# A minibinder against a transglycosylase SLT domain

The surface covered by the binder was a patchwork of short helical stretches and loops on a transglycosylase SLT domain-containing protein from Thalassospira. It brought together residues from near the start of the chain and a segment past its middle.

Target sequence: MRARIGILSIVFCLGIPGKSVTAGEVRHTCLTAATLAEEKYDIPAGLLTAIGLRESRFDGQMWPWSLNIAGSARRYATSLDARKVVRRLQDAGQVGFDVGCFQIHFRWLGQSCVKSAEILLDPGLNAFCAAGYLKQLRQTTGSWTSAVEAYHVGPNRQDPSARRRARKYACLVGKTFATIRGVDAECDKE

Starting sequence of the 63-residue binder: MTLKELEEEINKMKNPKIRKKLQKQLKYVKEVFSSDTPQGKQAQVDFLEIFLDMAELEEKKEK

Predicted structure:
Amino acid sequence: MRARIGILSIVFCLGIPGKSVTAGEVRHTCLTAATLAEEKYDIPAGLLTAIGLRESRFDGQMWPWSLNIAGSARRYATSLDARKVVRRLQDAGQVGFDVGCFQIHFRWLGQSCVKSAEILLDPGLNAFCAAGYLKQLRQTTGSWTSAVEAYHVGPNRQDPSARRRARKYACLVGKTFATIRGVDAECDKE
Amino acid sequence: MTLKELEEEINKMKNPKIRKKLQKQLKYVKEVFSSDTPQGKQAQVDFLEIFLDMAELEEKKEK
């Protein structure tokens, strides 16, 4: 009941039909979007937020107009600039790129959630898709730590290098998560 | 609840302002979420349920 009241406030703002909102019009940042998605999907408060801070930090915050194209991180000042690039990628038939607040890979996750990649530039829709996936990974892997590992490298990676990167990623996310909740945590620097 | 059931519930709402707002949201979810995957179909329902909960609270507040 109380969680739905918070969701209702954000859903009202997210209800603008037919268009992705710009940063100047958005009542929802990546942060407010993450908070609501955490509530909707019963994700520990701050966990998706911590992932977003690892994935798209720019200018002190998670950045919704973020792309990763062939390993190259790109940050755009406006939604329109990012949308033009996404449109060109889609027109060329490319699906191997990451989009938005939570760096959703379009081929492996984005296409199963939304009809086109430019939709993922909206913080609310990006968070909604990312949270649904993280919840699915929690159910599949059995713990939030393993879910975060799988978010980074995929749930089926067995090679030692990928697993090592995934553990490091989950540790750093866990440290940020602990900070958000007001406790200290250490992460070994390996 | 299915998307069809949600659509029927929306179309039965008596407050025309709320009904029209929810009908716009129904069109919106069909435009943005994938309709060919279980993930997208569930996202349509999950997203629209948030708007329906809001409308129910709005109707109770007006009474």

All structures and effects on binding were computed, not measured. The starting binder had no reliably modelled position on the target. Each later design applied one or two swaps to the running best.

## The binder's loop and flanking helices

Assuming the binder acquired Ser34Asn, the complex was predicted to be more stable. A defined binding arrangement emerged, in which this loop residue hydrogen-bonded to the backbone of target Gln111, paired backbones with target Cys113 and rested against target Val114. An amide reaches farther than serine's hydroxyl, which may have helped it find the backbone partner. The swap was kept.

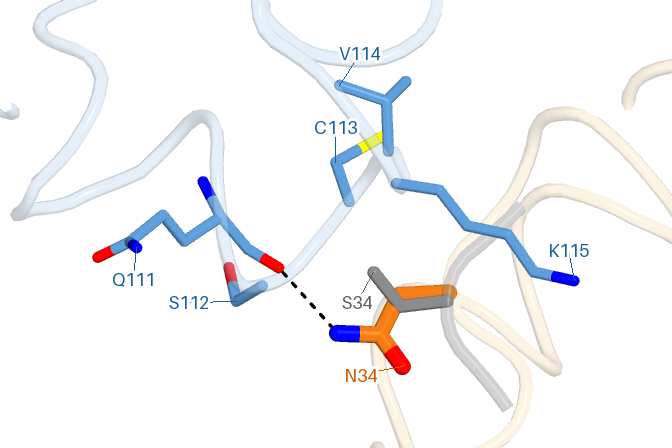
Ser34Asn beside target Gln111, Cys113 and Val114, with the old side chain gray, the new one orange and target residues blue. In every panel, a dashed line is a polar contact in that particular model; the text goes by what most predictions agree on, which may be fewer bonds.

Swapping in Ala43Thr/Met54Leu, both in helix 3, gave a much stronger predicted binder, and both were carried forward. Ala43 had only grazed target Cys113, whereas the larger threonine nestled against it and target Phe128. Leu54 brushed target Ile7, where methionine had lacked a steady partner, and binder Phe47 gained contact with target Gly124. Better filling at position 43 was a plausible cause, though neither swap was tested alone.

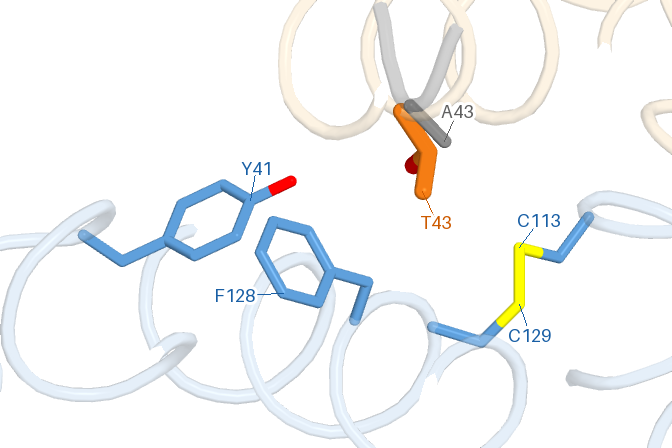
Ala43Thr with target Cys113 and Phe128.

With Lys30Arg/Glu49Gln, the binder appeared in the prediction to bind far less tightly. Position 30, in helix 2, kept its backbone hydrogen bond to target Lys115. In helix 3, neutral Gln49 gave up glutamate's salt bridge to target Lys40, a likely cost. Binder Phe47 also left target Gly124, while binder Gln39 gained a hydrogen bond to the backbone of target Cys129. The pair was dropped.

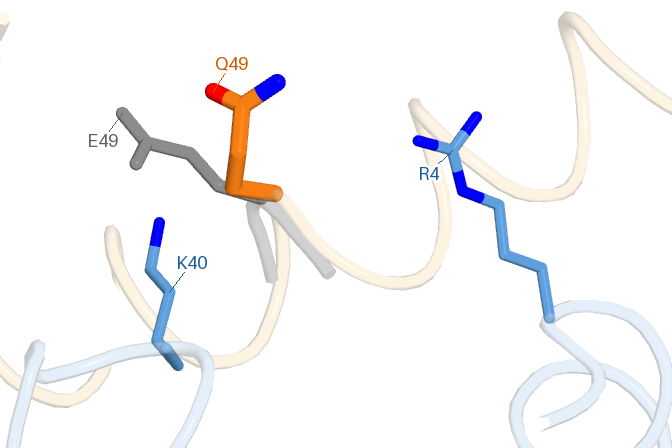
Glu49Gln near target Lys40.

Predicted engagement by the Gly40Leu variant waned sharply. Binder Gly40, in helix 3, had paired its backbone with that of target Ser112, and with leucine no dependable placement remained. So close an approach probably left no room for a bulky side chain. Glycine stayed.

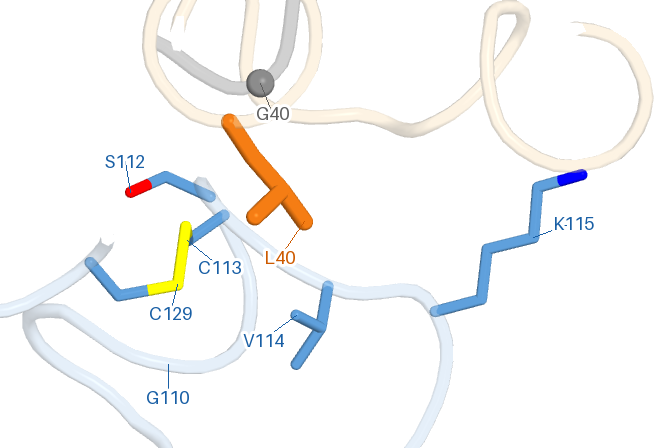
Gly40Leu laid onto the earlier design's pose, beside target Ser112 and Cys113.

Given Asn34Leu/Phe51Tyr, the complex was expected to be far less stable, and the pair was discarded. Leucine resembles asparagine in size but has no side-chain group to bond with the backbone of target Gln111. In helix 3, tyrosine added a hydroxyl to a ring that had lain against target Phe12. The binder's position became uncertain, and either swap could have been responsible.

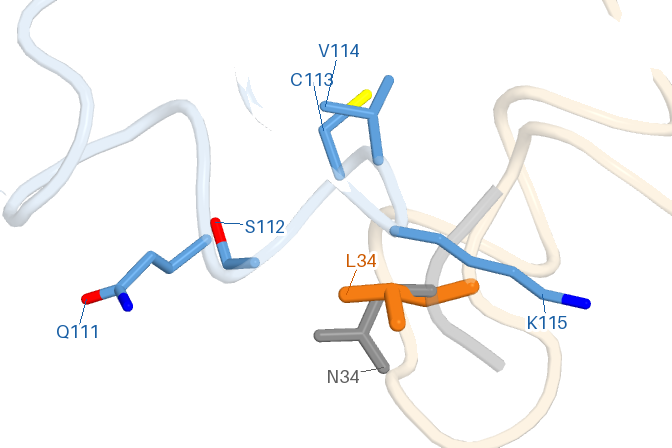
Asn34Leu beside target Gln111, Cys113 and Val114.

Introducing Glu31Gln/Phe33Trp left a much weaker predicted binder with no settled position, so neither was kept. Glu31, in helix 2, had merely skimmed target Lys115, but the loop's Phe33 had fitted against target Cys113, Val114 and Leu125. Crowding by the larger indole seemed the likelier explanation.

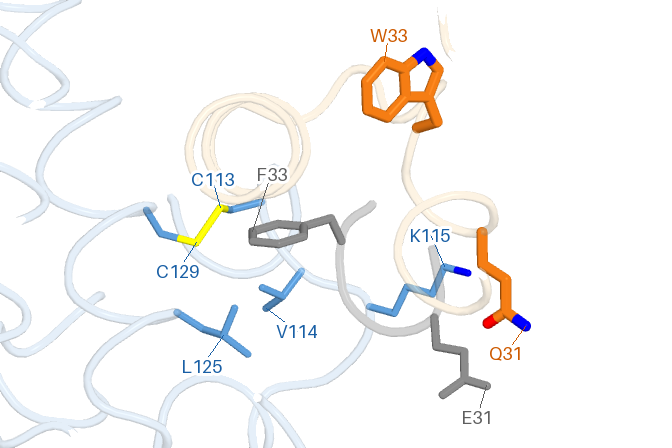
Glu31Gln/Phe33Trp laid onto the earlier design's pose, near target Cys113, Val114, Lys115 and Leu125.

## Around target Leu125 and Lys115

With Phe47Tyr/Leu57Gly, both in helix 3, the modelled binder held the target more tightly and became the running best. Tyrosine covered target Gly124, Leu125 and Phe128 just as phenylalanine had, and position 57 had no lasting partner before or after. The binder shifted on the target, but these contacts did not explain the gain.

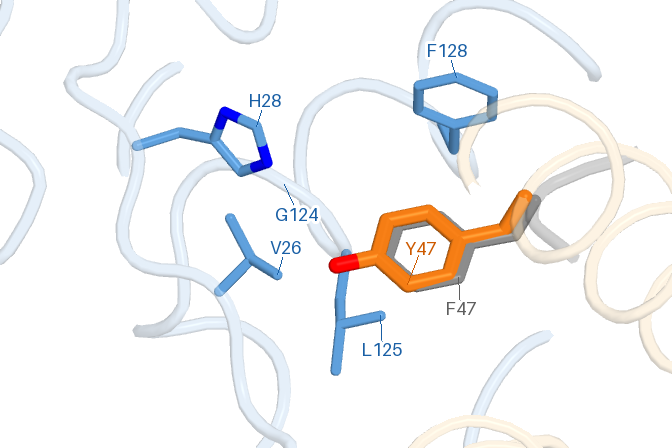
Phe47Tyr with target Gly124, Leu125 and Phe128.

Computed engagement by the Val32Thr/Tyr47Leu variant fell steeply, and no trustworthy arrangement survived. Val32, in helix 2, had paired backbones with target Lys115 while leaning on target Ile119 and Leu125. Threonine brought a hydroxyl to that oily patch, and leucine removed the broad ring at position 47. Either could have loosened the fit, and both were dropped.

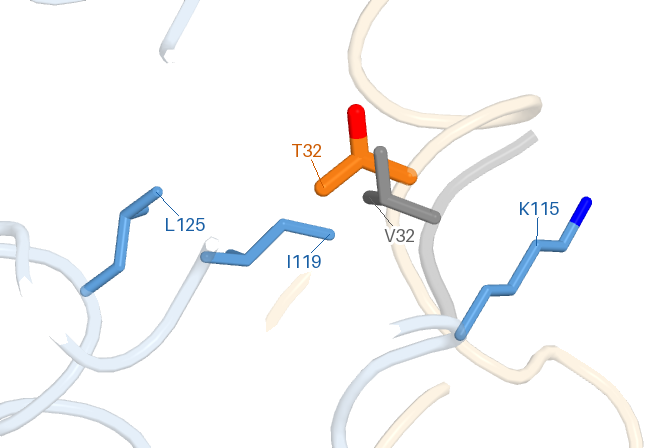
Val32Thr with target Lys115, Ile119 and Leu125.

Assuming the binder took on Gln25Asn/Tyr47Phe, the complex was predicted to be less stable. The shorter Asn25, in helix 2, lost a faint contact with target Glu25. Phe47 retained tyrosine's partners, while the binder shifted and its Asp46 met target Phe128. This fitted a preference for tyrosine, although neither exchange between the two rings came alone. The running best stood.

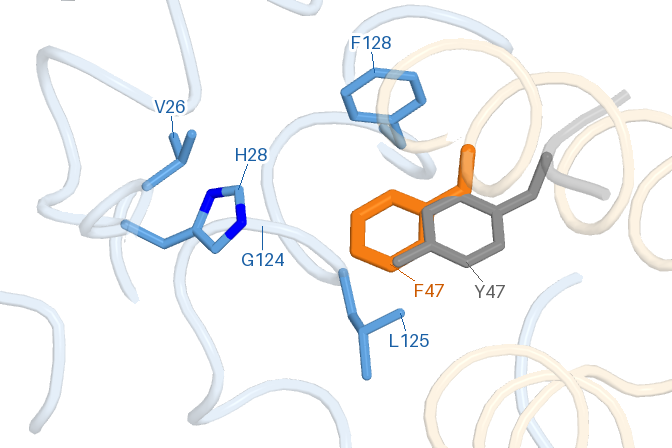
Tyr47Phe with target Gly124, Leu125 and Phe128.

Swapping in Glu31Lys left predicted binding much like that of the running best. Both side chains only skimmed target Lys115, and the tolerance of a reversed charge suggested that no important ion pair formed there. Glutamate was retained.

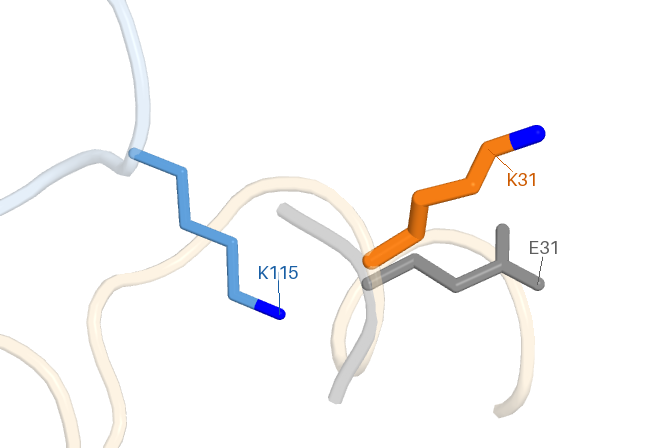
Glu31Lys near target Lys115.

With Lys24Leu/Tyr47Ala, the binder was modelled as binding far less tightly and could no longer be placed reliably. Lys24, in helix 2, had hardly reached target Ala23. Alanine stripped away the ring covering target Gly124, Leu125 and Phe128, probably the greater loss. Neither swap was kept.

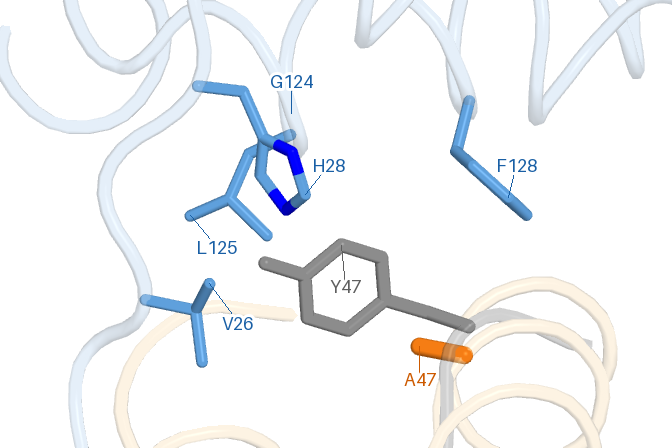
Tyr47Ala laid onto the earlier design's pose, with target Gly124, Leu125 and Phe128.

Predicted engagement by the Gln25Leu/Tyr47Glu variant dropped greatly, again leaving its position unresolved. Gln25 had made only a glancing contact with target Glu25, whereas Glu47 put a charge where a ring had met nonpolar surface. This pair was discarded too. Every nonaromatic replacement of Tyr47 had fared badly, though always alongside another swap.

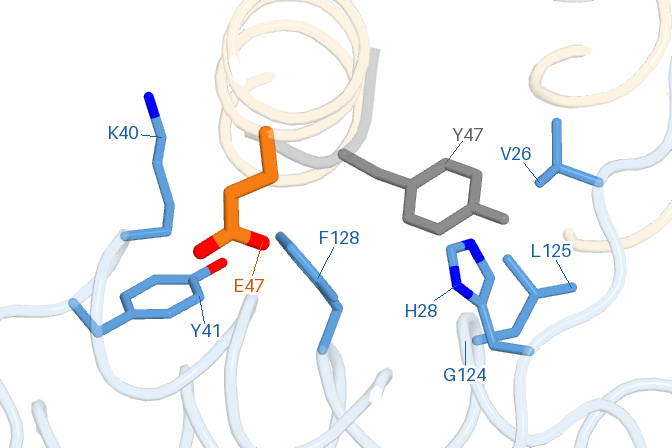
Tyr47Glu laid onto the earlier design's pose, with target Gly124, Leu125 and Phe128.

## Around target Cys113

Given Val32Asn/Phe33Tyr, the complex was expected to be much less stable. Asn32 preserved the backbone pairing with target Lys115 and the contact with target Ile119, but lost target Leu125. Tyr33 kept Leu125 while losing target Cys113 and Val114. Binder Thr37 and Thr43 also stopped pressing on target Ser112 and Cys113, respectively, although binder Glu31 gained a backbone hydrogen bond to Lys115. Added polarity apparently disturbed a nonpolar cluster, and the pair was dropped.

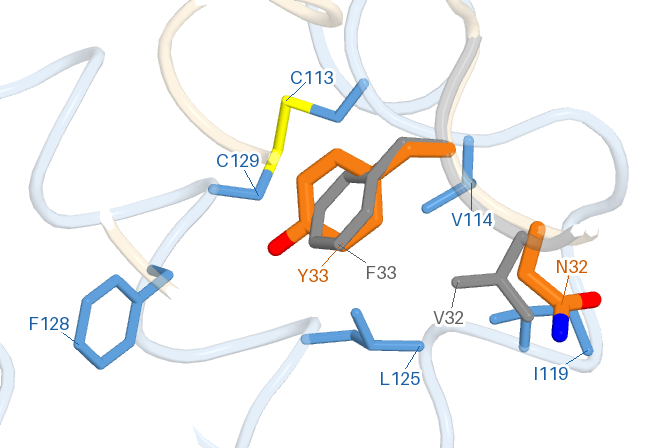
Val32Asn/Phe33Tyr with target Cys113, Val114, Ile119 and Leu125.

Swapping in Asn34Val/Thr43Ile produced a far weaker predicted binder in a shifted position. Val34 lay along target Ser112 through Lys115 and kept the backbone pairing with Cys113, but lost the hydrogen bond to target Gln111. Ile43 added target Cys129 to threonine's partners. Broader nonpolar contact thus brought no net benefit, perhaps because the amide's bond mattered more or isoleucine was too bulky. Neither was kept.

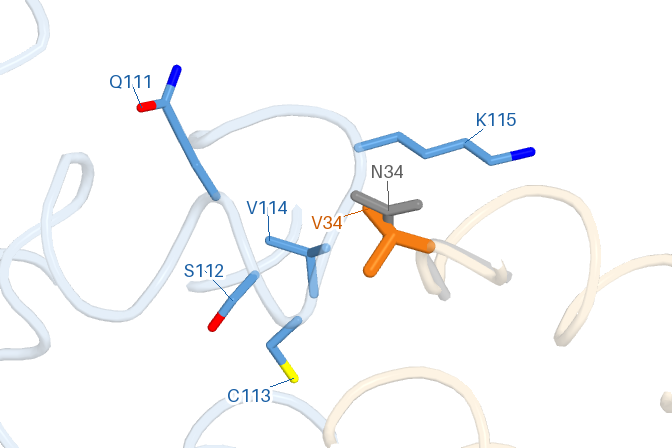
Asn34Val beside target Gln111 through Lys115.

## Helix 3 and the target's early residues

With Ile50Val/Phe51Leu, the binder was predicted to bind more tightly, and both swaps were adopted. Val50 maintained isoleucine's contacts with target Lys40 and Phe128. Phe51 had by then only grazed target His28, whereas leucine settled against target Ala23 and Val26. Binder Gln39 came to rest on target Ser112, and the backbone hydrogen bond to target Lys115 passed from binder Lys30 to Glu31. The smaller side chains may together have seated the helix better.

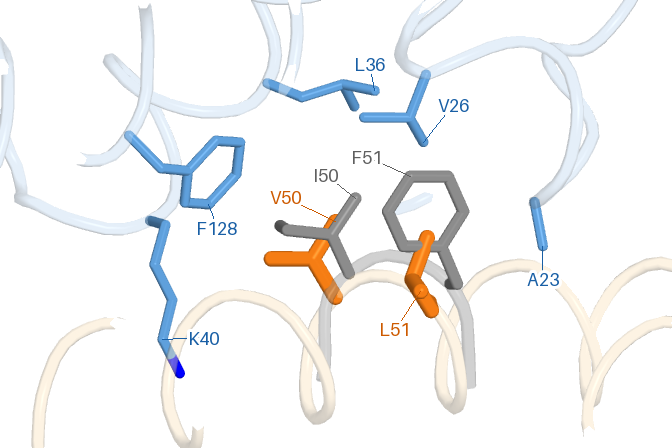
Ile50Val/Phe51Leu, with the old binder laid onto the new pose, near target Ala23, Val26, Lys40 and Phe128.

Computed engagement by the Glu49Asp/Glu58Gln variant persisted essentially unchanged. Aspartate preserved the salt bridge to target Lys40, suggesting that charge mattered more than length. Gln58 lost glutamate's contact with target Thr22 and its hydrogen bond to the backbone of target Ala23. Binder Tyr47 gained a hydrogen bond to target His28, while binder Gln39 eased away from target Ser112. The running best was retained.

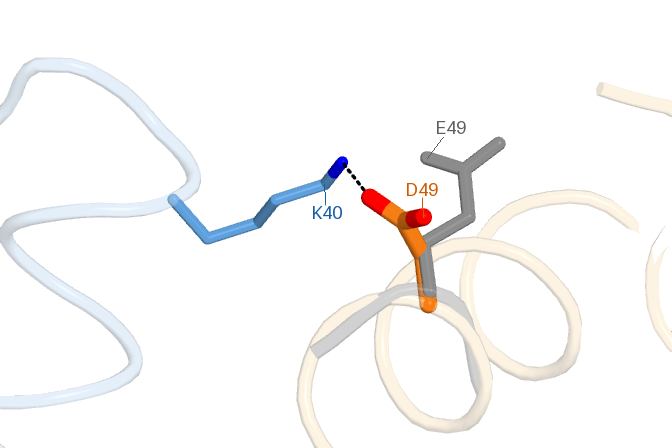
Glu49Asp with target Lys40.

## The interface as a whole

The best design combined Ser34Asn/Ala43Thr/Phe47Tyr/Ile50Val/Phe51Leu/Met54Leu/Leu57Gly. It was predicted to bind far better than the starting binder, with a confidently modelled interface.

Its sequence: MTLKELEEEINKMKNPKIRKKLQKQLKYVKEVFNSDTPQGKQTQVDYLEVLLDLAEGEEKKEK

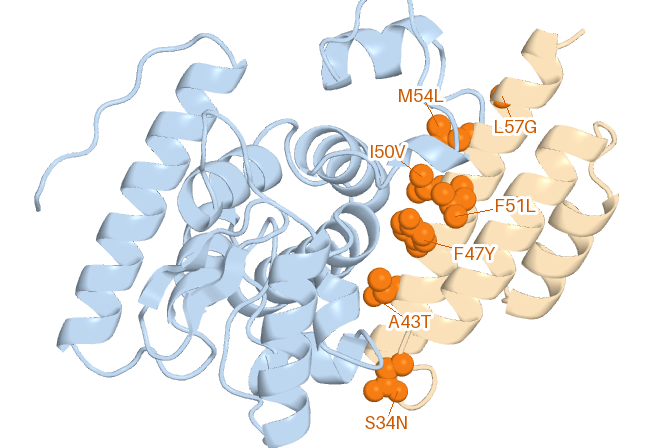
The whole final complex, with the target pale blue, the binder pale orange and side chains that differ from the start as orange spheres.

The predictions favored a binder that hydrogen-bonded along the backbone of target Gln111 through Lys115, using asparagine at position 34 and the backbones of residues 31, 32, 34 and 40. Single swaps supported Asn34 over serine and Gly40 over leucine, and showed that position 31 accepted either charge.

The remaining preferences rested on paired swaps. Binder Val32 and Phe33 supplied nonpolar cover around target Leu125, Thr43 fitted against target Cys113 and Phe128, and an aromatic ring at 47, probably best as tyrosine, spanned target Gly124, Leu125 and Phe128. Farther along helix 3, the predictions favored an acid at 49 facing target Lys40 and aliphatic side chains at 50, 51 and 54. They disfavored bulk at 40, polar replacements at 32, enlargement of Phe33, nonpolar replacements at 34, loss of the ring at 47 and neutralization of the acid at 49.